User: Which surface of the target does this minibinder cover? The target is a ClbS/DfsB family four-helix bundle protein from a Candidatus Heimdallarchaeota archaeon.

Target sequence: MNEEISLEKKIDNMKKTTEFLLALDESFTLPNGWKTKDLLLHLWSWDDEFVKICQFKMKDSLDKCEFEFQSMKMEYSEWNDYVLDKMKDITFKEAKVKFKETRQKIIGLFEELIKKPEIVEDEKSSYRTDKILDLWQHDKQHLEAGGAKIEF

Starting binder sequence: SMKDTYQTVFELYRNGEISKEELIDVLEEFAAEVREKVYEFGSEKFRREAEELLAEFLDALYSVDSEEELDELERLKQKVMGNFIVFLIG

Computed backbone of the complex, before any changes:
């Protein structure tokens, strides 16, 4: 039953989408006009925010988790456009490096999180581990929108 | 990064700058956005989970009165966002 895939399987899925993303050339195109560079910067920006979520969860802190996104008082689409405009002069090679490095960090943090029962089983958390580990589905959604076919 | 500190809808309500009706309007729009994104991009499982959690959130919203209930409503809003952030980010 795919509805209840394991946390380990979610991480494996993310490794598969990451491998696919890193193999894309510059010409991959989404229906919204984004090219590969735009997609990688978009994913990098959210991976970076999810790093903050993971670090918050590991501190077992009651402090409010404040993403850069939330502090900017923007809708999600406005934040996404802001990121791409801010990073418009970065090269494809540089975007790929940023994405790869941050993605390696977030996957490592996911692997640490799933080993901690007190975090995994915390149903009261605003950021439940099983839900943030669904981030691979965001990759999948974009890849499929651009015509990619990935087997999980 | 550049940061602007801005008052949340909860801070505005606590400070008396908006009415309860205005708080309800804003949070209903948030709930509608969550439902829309989950229905557009999510599986049936996510749609079921969203309906359940949003029902809890909206019940809390329509019954909020005390400061403790407002704190709980704020926690629930964060929980809704966190449960479906994968679909909200676009």

Expert: It covers a patch of aromatic and aliphatic target residues, including W46, F50, Y76, L135 and H138, bordered by polar K131, D134 and Q141 and the loop carrying S126 and Y127. The binder meets it mainly with helix 4 and its C-terminus. All structures and binding outcomes here are computed, and none has been measured.

User: In the first trial, how do Q78→Y and L88→F alter the way the binder recognises the target?

Expert: Predicted recognition worsens. Both sit in binder helix 4. Q78 hydrogen-bonds to target Y127, whereas the tyrosine contacts target K73 and bonds to its backbone. F88 rests against target Y76 as the leucine does, but binder I89 loses that ring. The larger aromatics may disturb the fit, though neither can be blamed individually. The starting design stays.

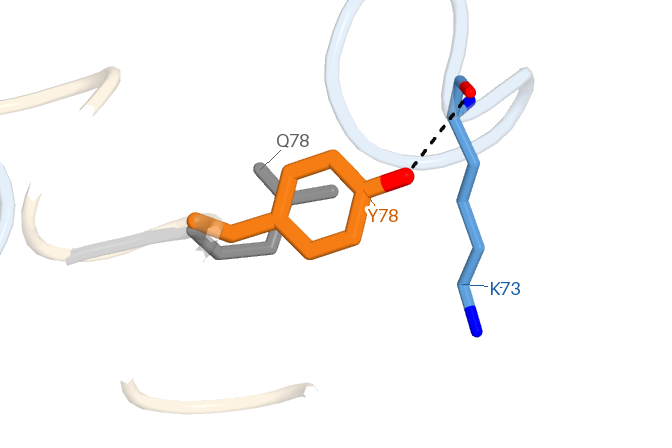
Q78→Y near target K73, with the old binder overlaid on the new pose, the old side chain gray, the new one orange and target residues blue. Each close-up shows one of several predicted models, with close polar atoms joined by dashes; the description keeps to bonds found in a majority of the models.

User: What is the expected outcome of binder R48→A with I89→N?

Expert: Probably diminished binding. Position 48 in helix 3 makes no lasting contact either way. I89, ending helix 4, nestles among target W46, Y76 and H138. Asparagine adds a hydrogen bond to H138 but loses Y76, while binder G90 loses backbone bonds to target H42 and H138. A polar amide plausibly suits this aromatic pocket poorly, so the starting design remains.

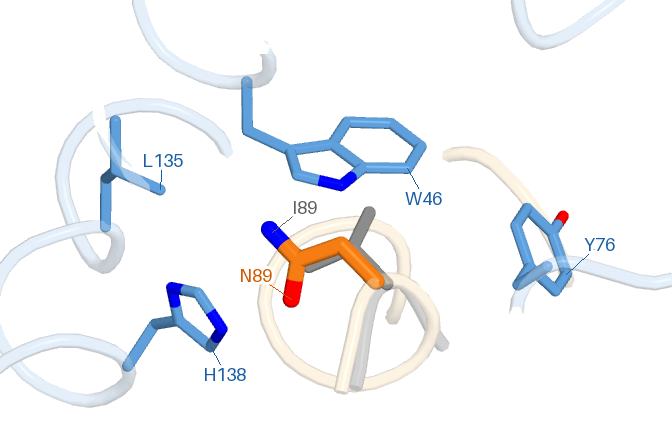
I89→N among target W46, Y76, L135 and H138.

User: Rate binder Y6→F: helps, hurts, or neutral?

Expert: Neutral, by prediction. This residue near the binder's N-terminus trades contact with target K73 for target S71. The tyrosine hydroxyl seems to contribute little, and the substitution is not kept.

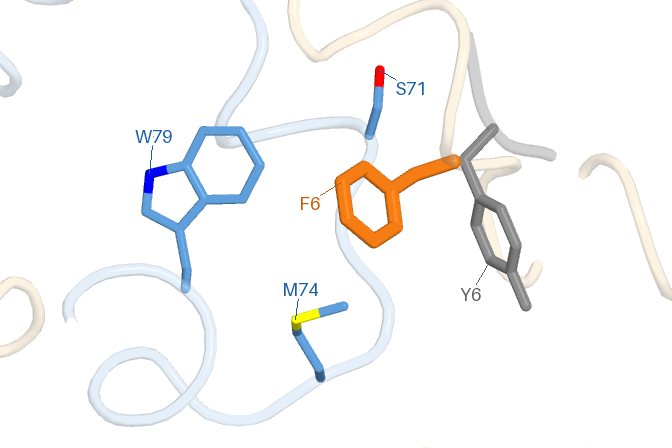
Y6→F near target S71, M74 and W79, with the old binder overlaid on the new pose.

User: Good or bad for binding: Q78→N with V86→I, both in binder helix 4?

Expert: Good, as modelled. The shorter N78 gives up the hydrogen bond to target Y127 and only grazes S126. I86 keeps valine's contacts with target D134 and L135 but loses H138. Isoleucine's extra carbon might fill the space better, but the contacts do not explain the gain or show which substitution supplies it. Both enter the best design so far.

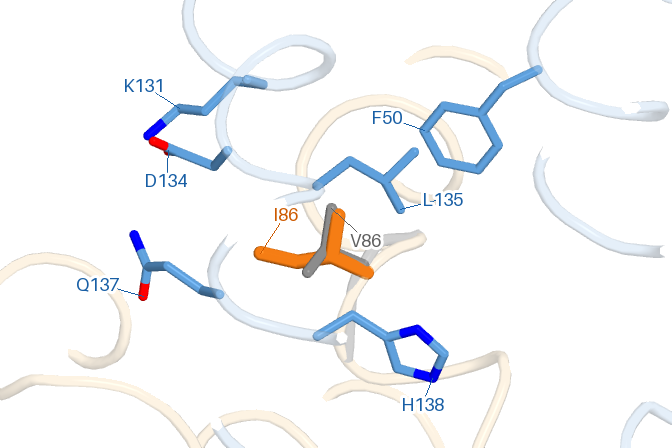
V86→I among target F50, K131, D134, L135, Q137 and H138.

User: Can a variant with K45→H and M81→R out-bind the best design so far?

Expert: Yes, it is predicted to. In binder helix 3, K45's salt bridge with target E4 gives way to a histidine hydrogen bond with N2. In helix 4, M81 by now lies against target F67 and Y127, and arginine replaces that packing with a hydrogen bond to Y127. Binder E33 also moves clear of like-charged target E75. Any of these could contribute, and both substitutions carry forward.

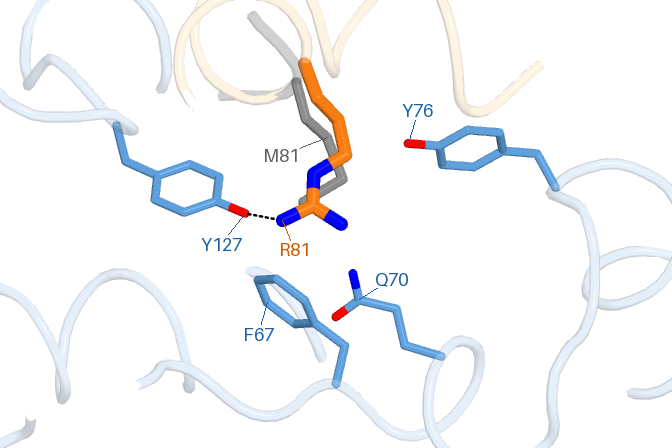
M81→R beside target F67, Q70, Y76 and Y127.

User: How do binder R81→H and L88→R alter recognition?

Expert: It worsens in the prediction. H81 keeps a hydrogen bond to target Y127 and adds one to Y76, while R88 still lies against Y76. Elsewhere, binder H45 loses target N2 and binder Y6 loses Q70. A charged side chain may suit Y76 less than leucine does, but the paired substitution leaves that uncertain. Neither is kept.

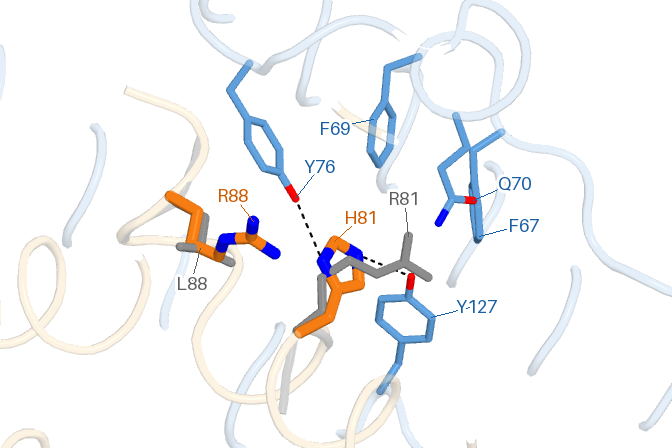
R81→H and L88→R with target F67, F69, Q70, Y76 and Y127.

User: What is the expected outcome of binder E49→Q with F87→L?

Expert: Probably greatly diminished binding. E49 in helix 3 forms a salt bridge with target K131, which uncharged glutamine only brushes. In helix 4, F87's faint contact with target Q141 disappears with leucine. The binder also shifts position and loses its contacts with target N2 and Q70. The missing charge pair is the likeliest cause, though it is not isolated, and both substitutions are dropped.

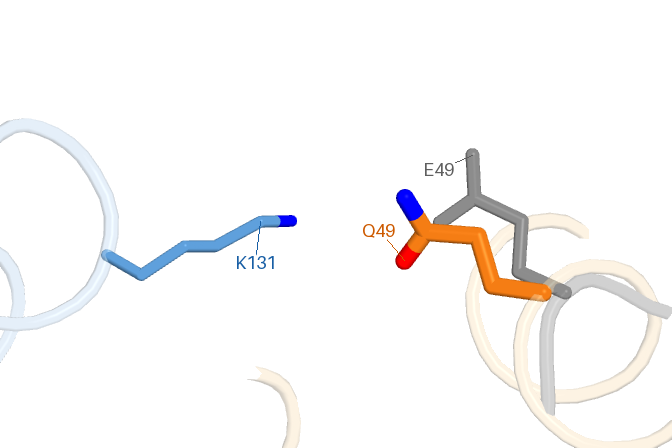
E49→Q beside target K131, with the old binder overlaid on the new pose.

User: Rate binder F46→Y: helps, hurts, or neutral?

Expert: It is predicted to help. In the best design so far, this helix 3 phenylalanine only skims target K131, D134 and Q137. Tyrosine settles against K131 and D134 and hydrogen-bonds to D134. Its hydroxyl offers the carboxylate a partner that phenylalanine lacks, which likely explains the gain even as binder H45 loses target N2. Y46 carries forward.

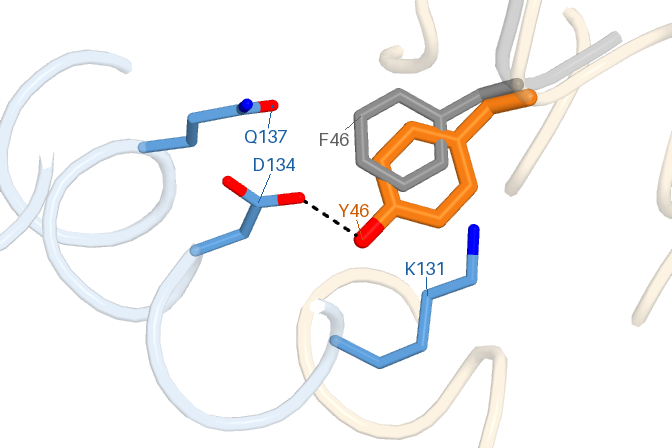
F46→Y beside target K131, D134 and Q137.

User: Good or bad for binding: binder F41→N with H45→Q?

Expert: Neither good nor bad, as computed. Position 41 in helix 2 contacts target Q141 with either side chain, so an aromatic ring seems unnecessary. H45 now only grazes target E4, and glutamine is similarly loose near E3 and E4. The best design so far is unchanged.

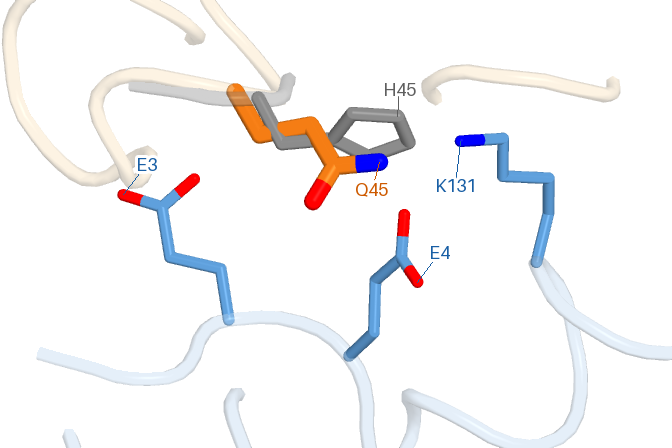
H45→Q near target E3, E4 and K131.

User: Can a variant with Y6→F and H45→Q out-bind the best design so far?

Expert: No, a tie is predicted. The binder shifts, and its F6 reaches target Q70 and S71 as well as K73, while Q45 only brushes target N2 and E4. Broader contact at this edge brings no evident benefit, and neither substitution is kept.

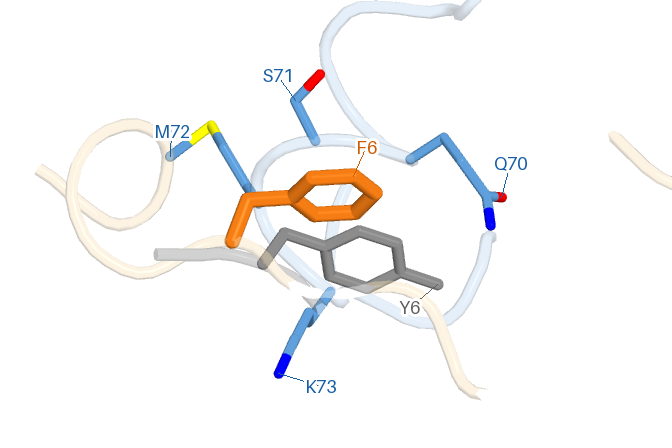
Y6→F beside target Q70, S71, M72 and K73.

User: How do binder H45→Q and K79→I alter recognition?

Expert: Predicted recognition is unchanged. Q45 again sits loosely by target N2 and E4. In helix 4, K79 skims target E123 and S126, and isoleucine skims K124, S125 and S126. Neither side chain grips that polar loop, which may be why losing the charge matters little. Both substitutions are left behind.

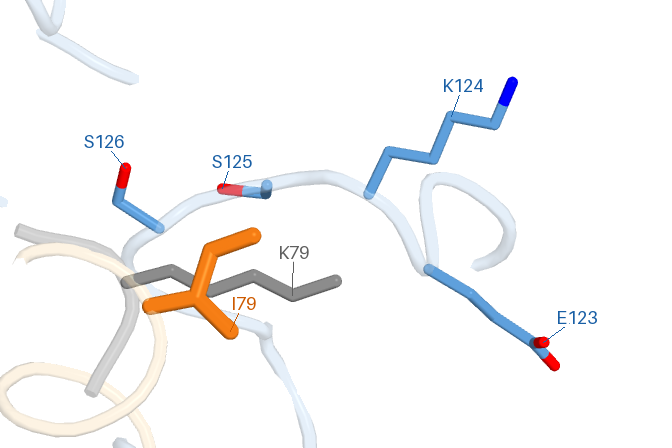
K79→I near target E123, K124, S125 and S126.

User: What is the expected outcome of binder Q7→K with Y46→R?

Expert: Probably diminished binding. Position 7, in the N-terminal loop, gains only a glancing contact with target Q70. R46 loses tyrosine's hydrogen bond to target D134 and brings a positive charge close to K131. The binder moves, and its I86 loses target F50. Repulsion and the lost bond are plausible causes, so Q7 and Y46 stay.

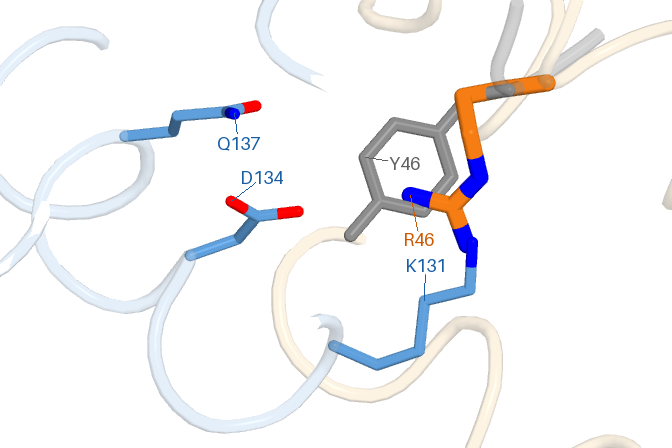
Y46→R beside target K131, D134 and Q137.

User: Rate Y6→F alone on the current binder: helps, hurts, or neutral?

Expert: The prediction is neutral. Here F6 loses target K73 and finds no lasting partner, suggesting that this contact carries little weight. Y6 stays.

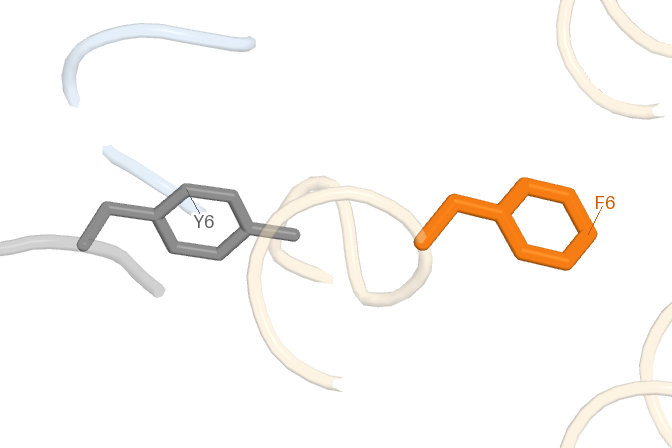
Y6→F with the old binder overlaid on the new pose and no target residue close enough to draw.

User: Good or bad for binding: R75→T with I86→M, both in binder helix 4?

Expert: Bad, as modelled. R75 has no stable contact, and threonine only brushes target S126. I86 now fits against target F50, D134, L135 and Q137, whereas methionine leaves them for K131. A compact, branched side chain probably fills this site better than a long, flexible one, though the threonine may contribute too. Neither is kept.

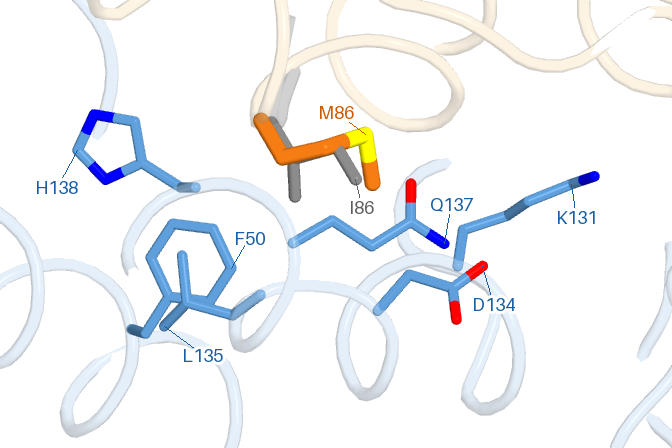
I86→M among target F50, K131, D134, L135, Q137 and H138.

User: Can the R75→Q variant out-bind the best design so far?

Expert: No, it ties in the prediction, and R75 stays. Neither side chain holds a contact with the target. The arginine seems dispensable, which points toward M86 as the trouble in the previous trial without proving it.

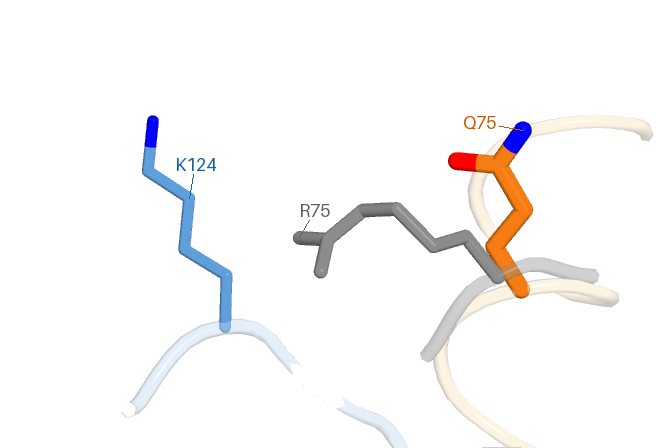
R75→Q near target K124.

User: How do binder E49→W and F87→Q alter recognition?

Expert: Recognition is predicted to worsen. Tryptophan lies against target K131 but cannot form glutamate's salt bridge. Q87 loses phenylalanine's light contacts with target Q137 and Q141, and binder I86 trades Q137 for H138. This again suggests that the charge pair matters, although both trials that remove it also replace F87. The substitutions are dropped.

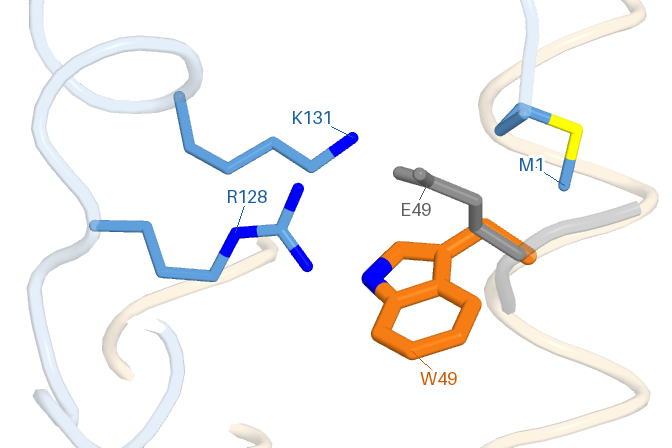
E49→W with target M1, R128 and K131.

User: What is the expected outcome of binder Y6→F with K79→I?

Expert: Probably unchanged binding. F6 extends from target K73 to Q70 and S71, while I79 only grazes target K124 and S126, much as lysine grazes E123 and S126. Both positions appear tolerant of these substitutions, and neither is carried forward.

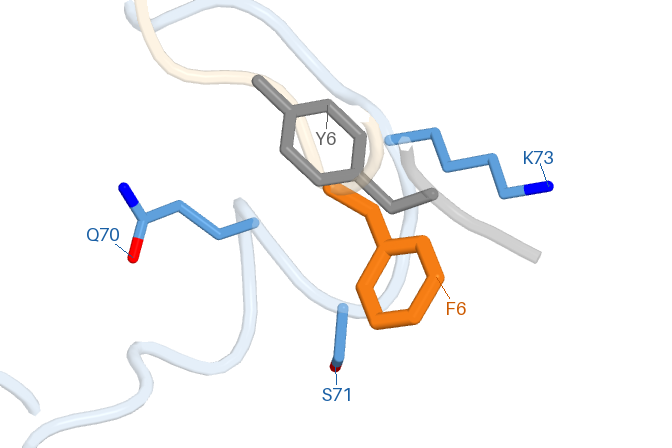
Y6→F beside target Q70, S71 and K73, with the old binder overlaid on the new pose.

User: Which design is best overall?

Expert: The one from the F46→Y trial, which also carries K45→H, Q78→N, M81→R and V86→I. It is predicted to bind far better than the start, with a confidently modelled interface.

Final binder sequence: SMKDTYQTVFELYRNGEISKEELIDVLEEFAAEVREKVYEFGSEHYRREAEELLAEFLDALYSVDSEEELDELERLKNKVRGNFIIFLIG

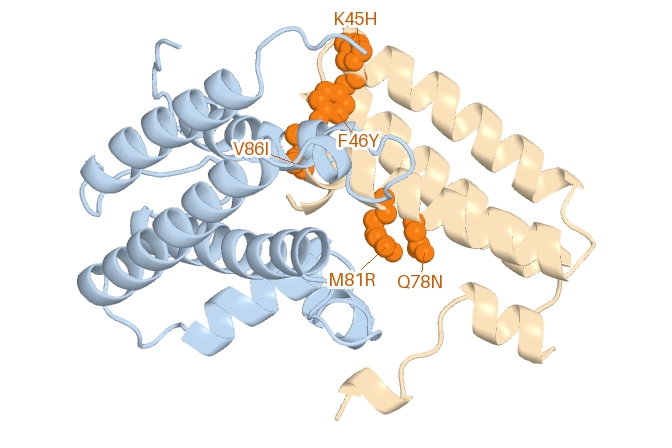
The whole final complex, with the target pale blue, the binder pale orange and side chains that differ from the start as orange spheres.

User: What does this target want from a binder?

Expert: The predictions favor an aliphatic end to binder helix 4: I85 against target F50 and Y127, I86 against F50 and L135, L88 against Y76, and I89 among W46, Y76 and H138. Beside them, the backbone of binder G90 hydrogen-bonds to target H42, H138 and H142.

Around that core they favor matched polar partners: binder Y46 for target D134, an acidic E49 for K131, and R81 for Y127. Only the tyrosine's benefit is isolated by a single substitution. Binder positions 6, 41, 45, 75 and 79 look more forgiving.

Judging from paired substitutions, the predictions disfavor a positive charge at binder position 46, losing the acid at 49 together with F87, methionine at 86, phenylalanine or arginine at 88, and a polar side chain in the aromatic pocket around 89.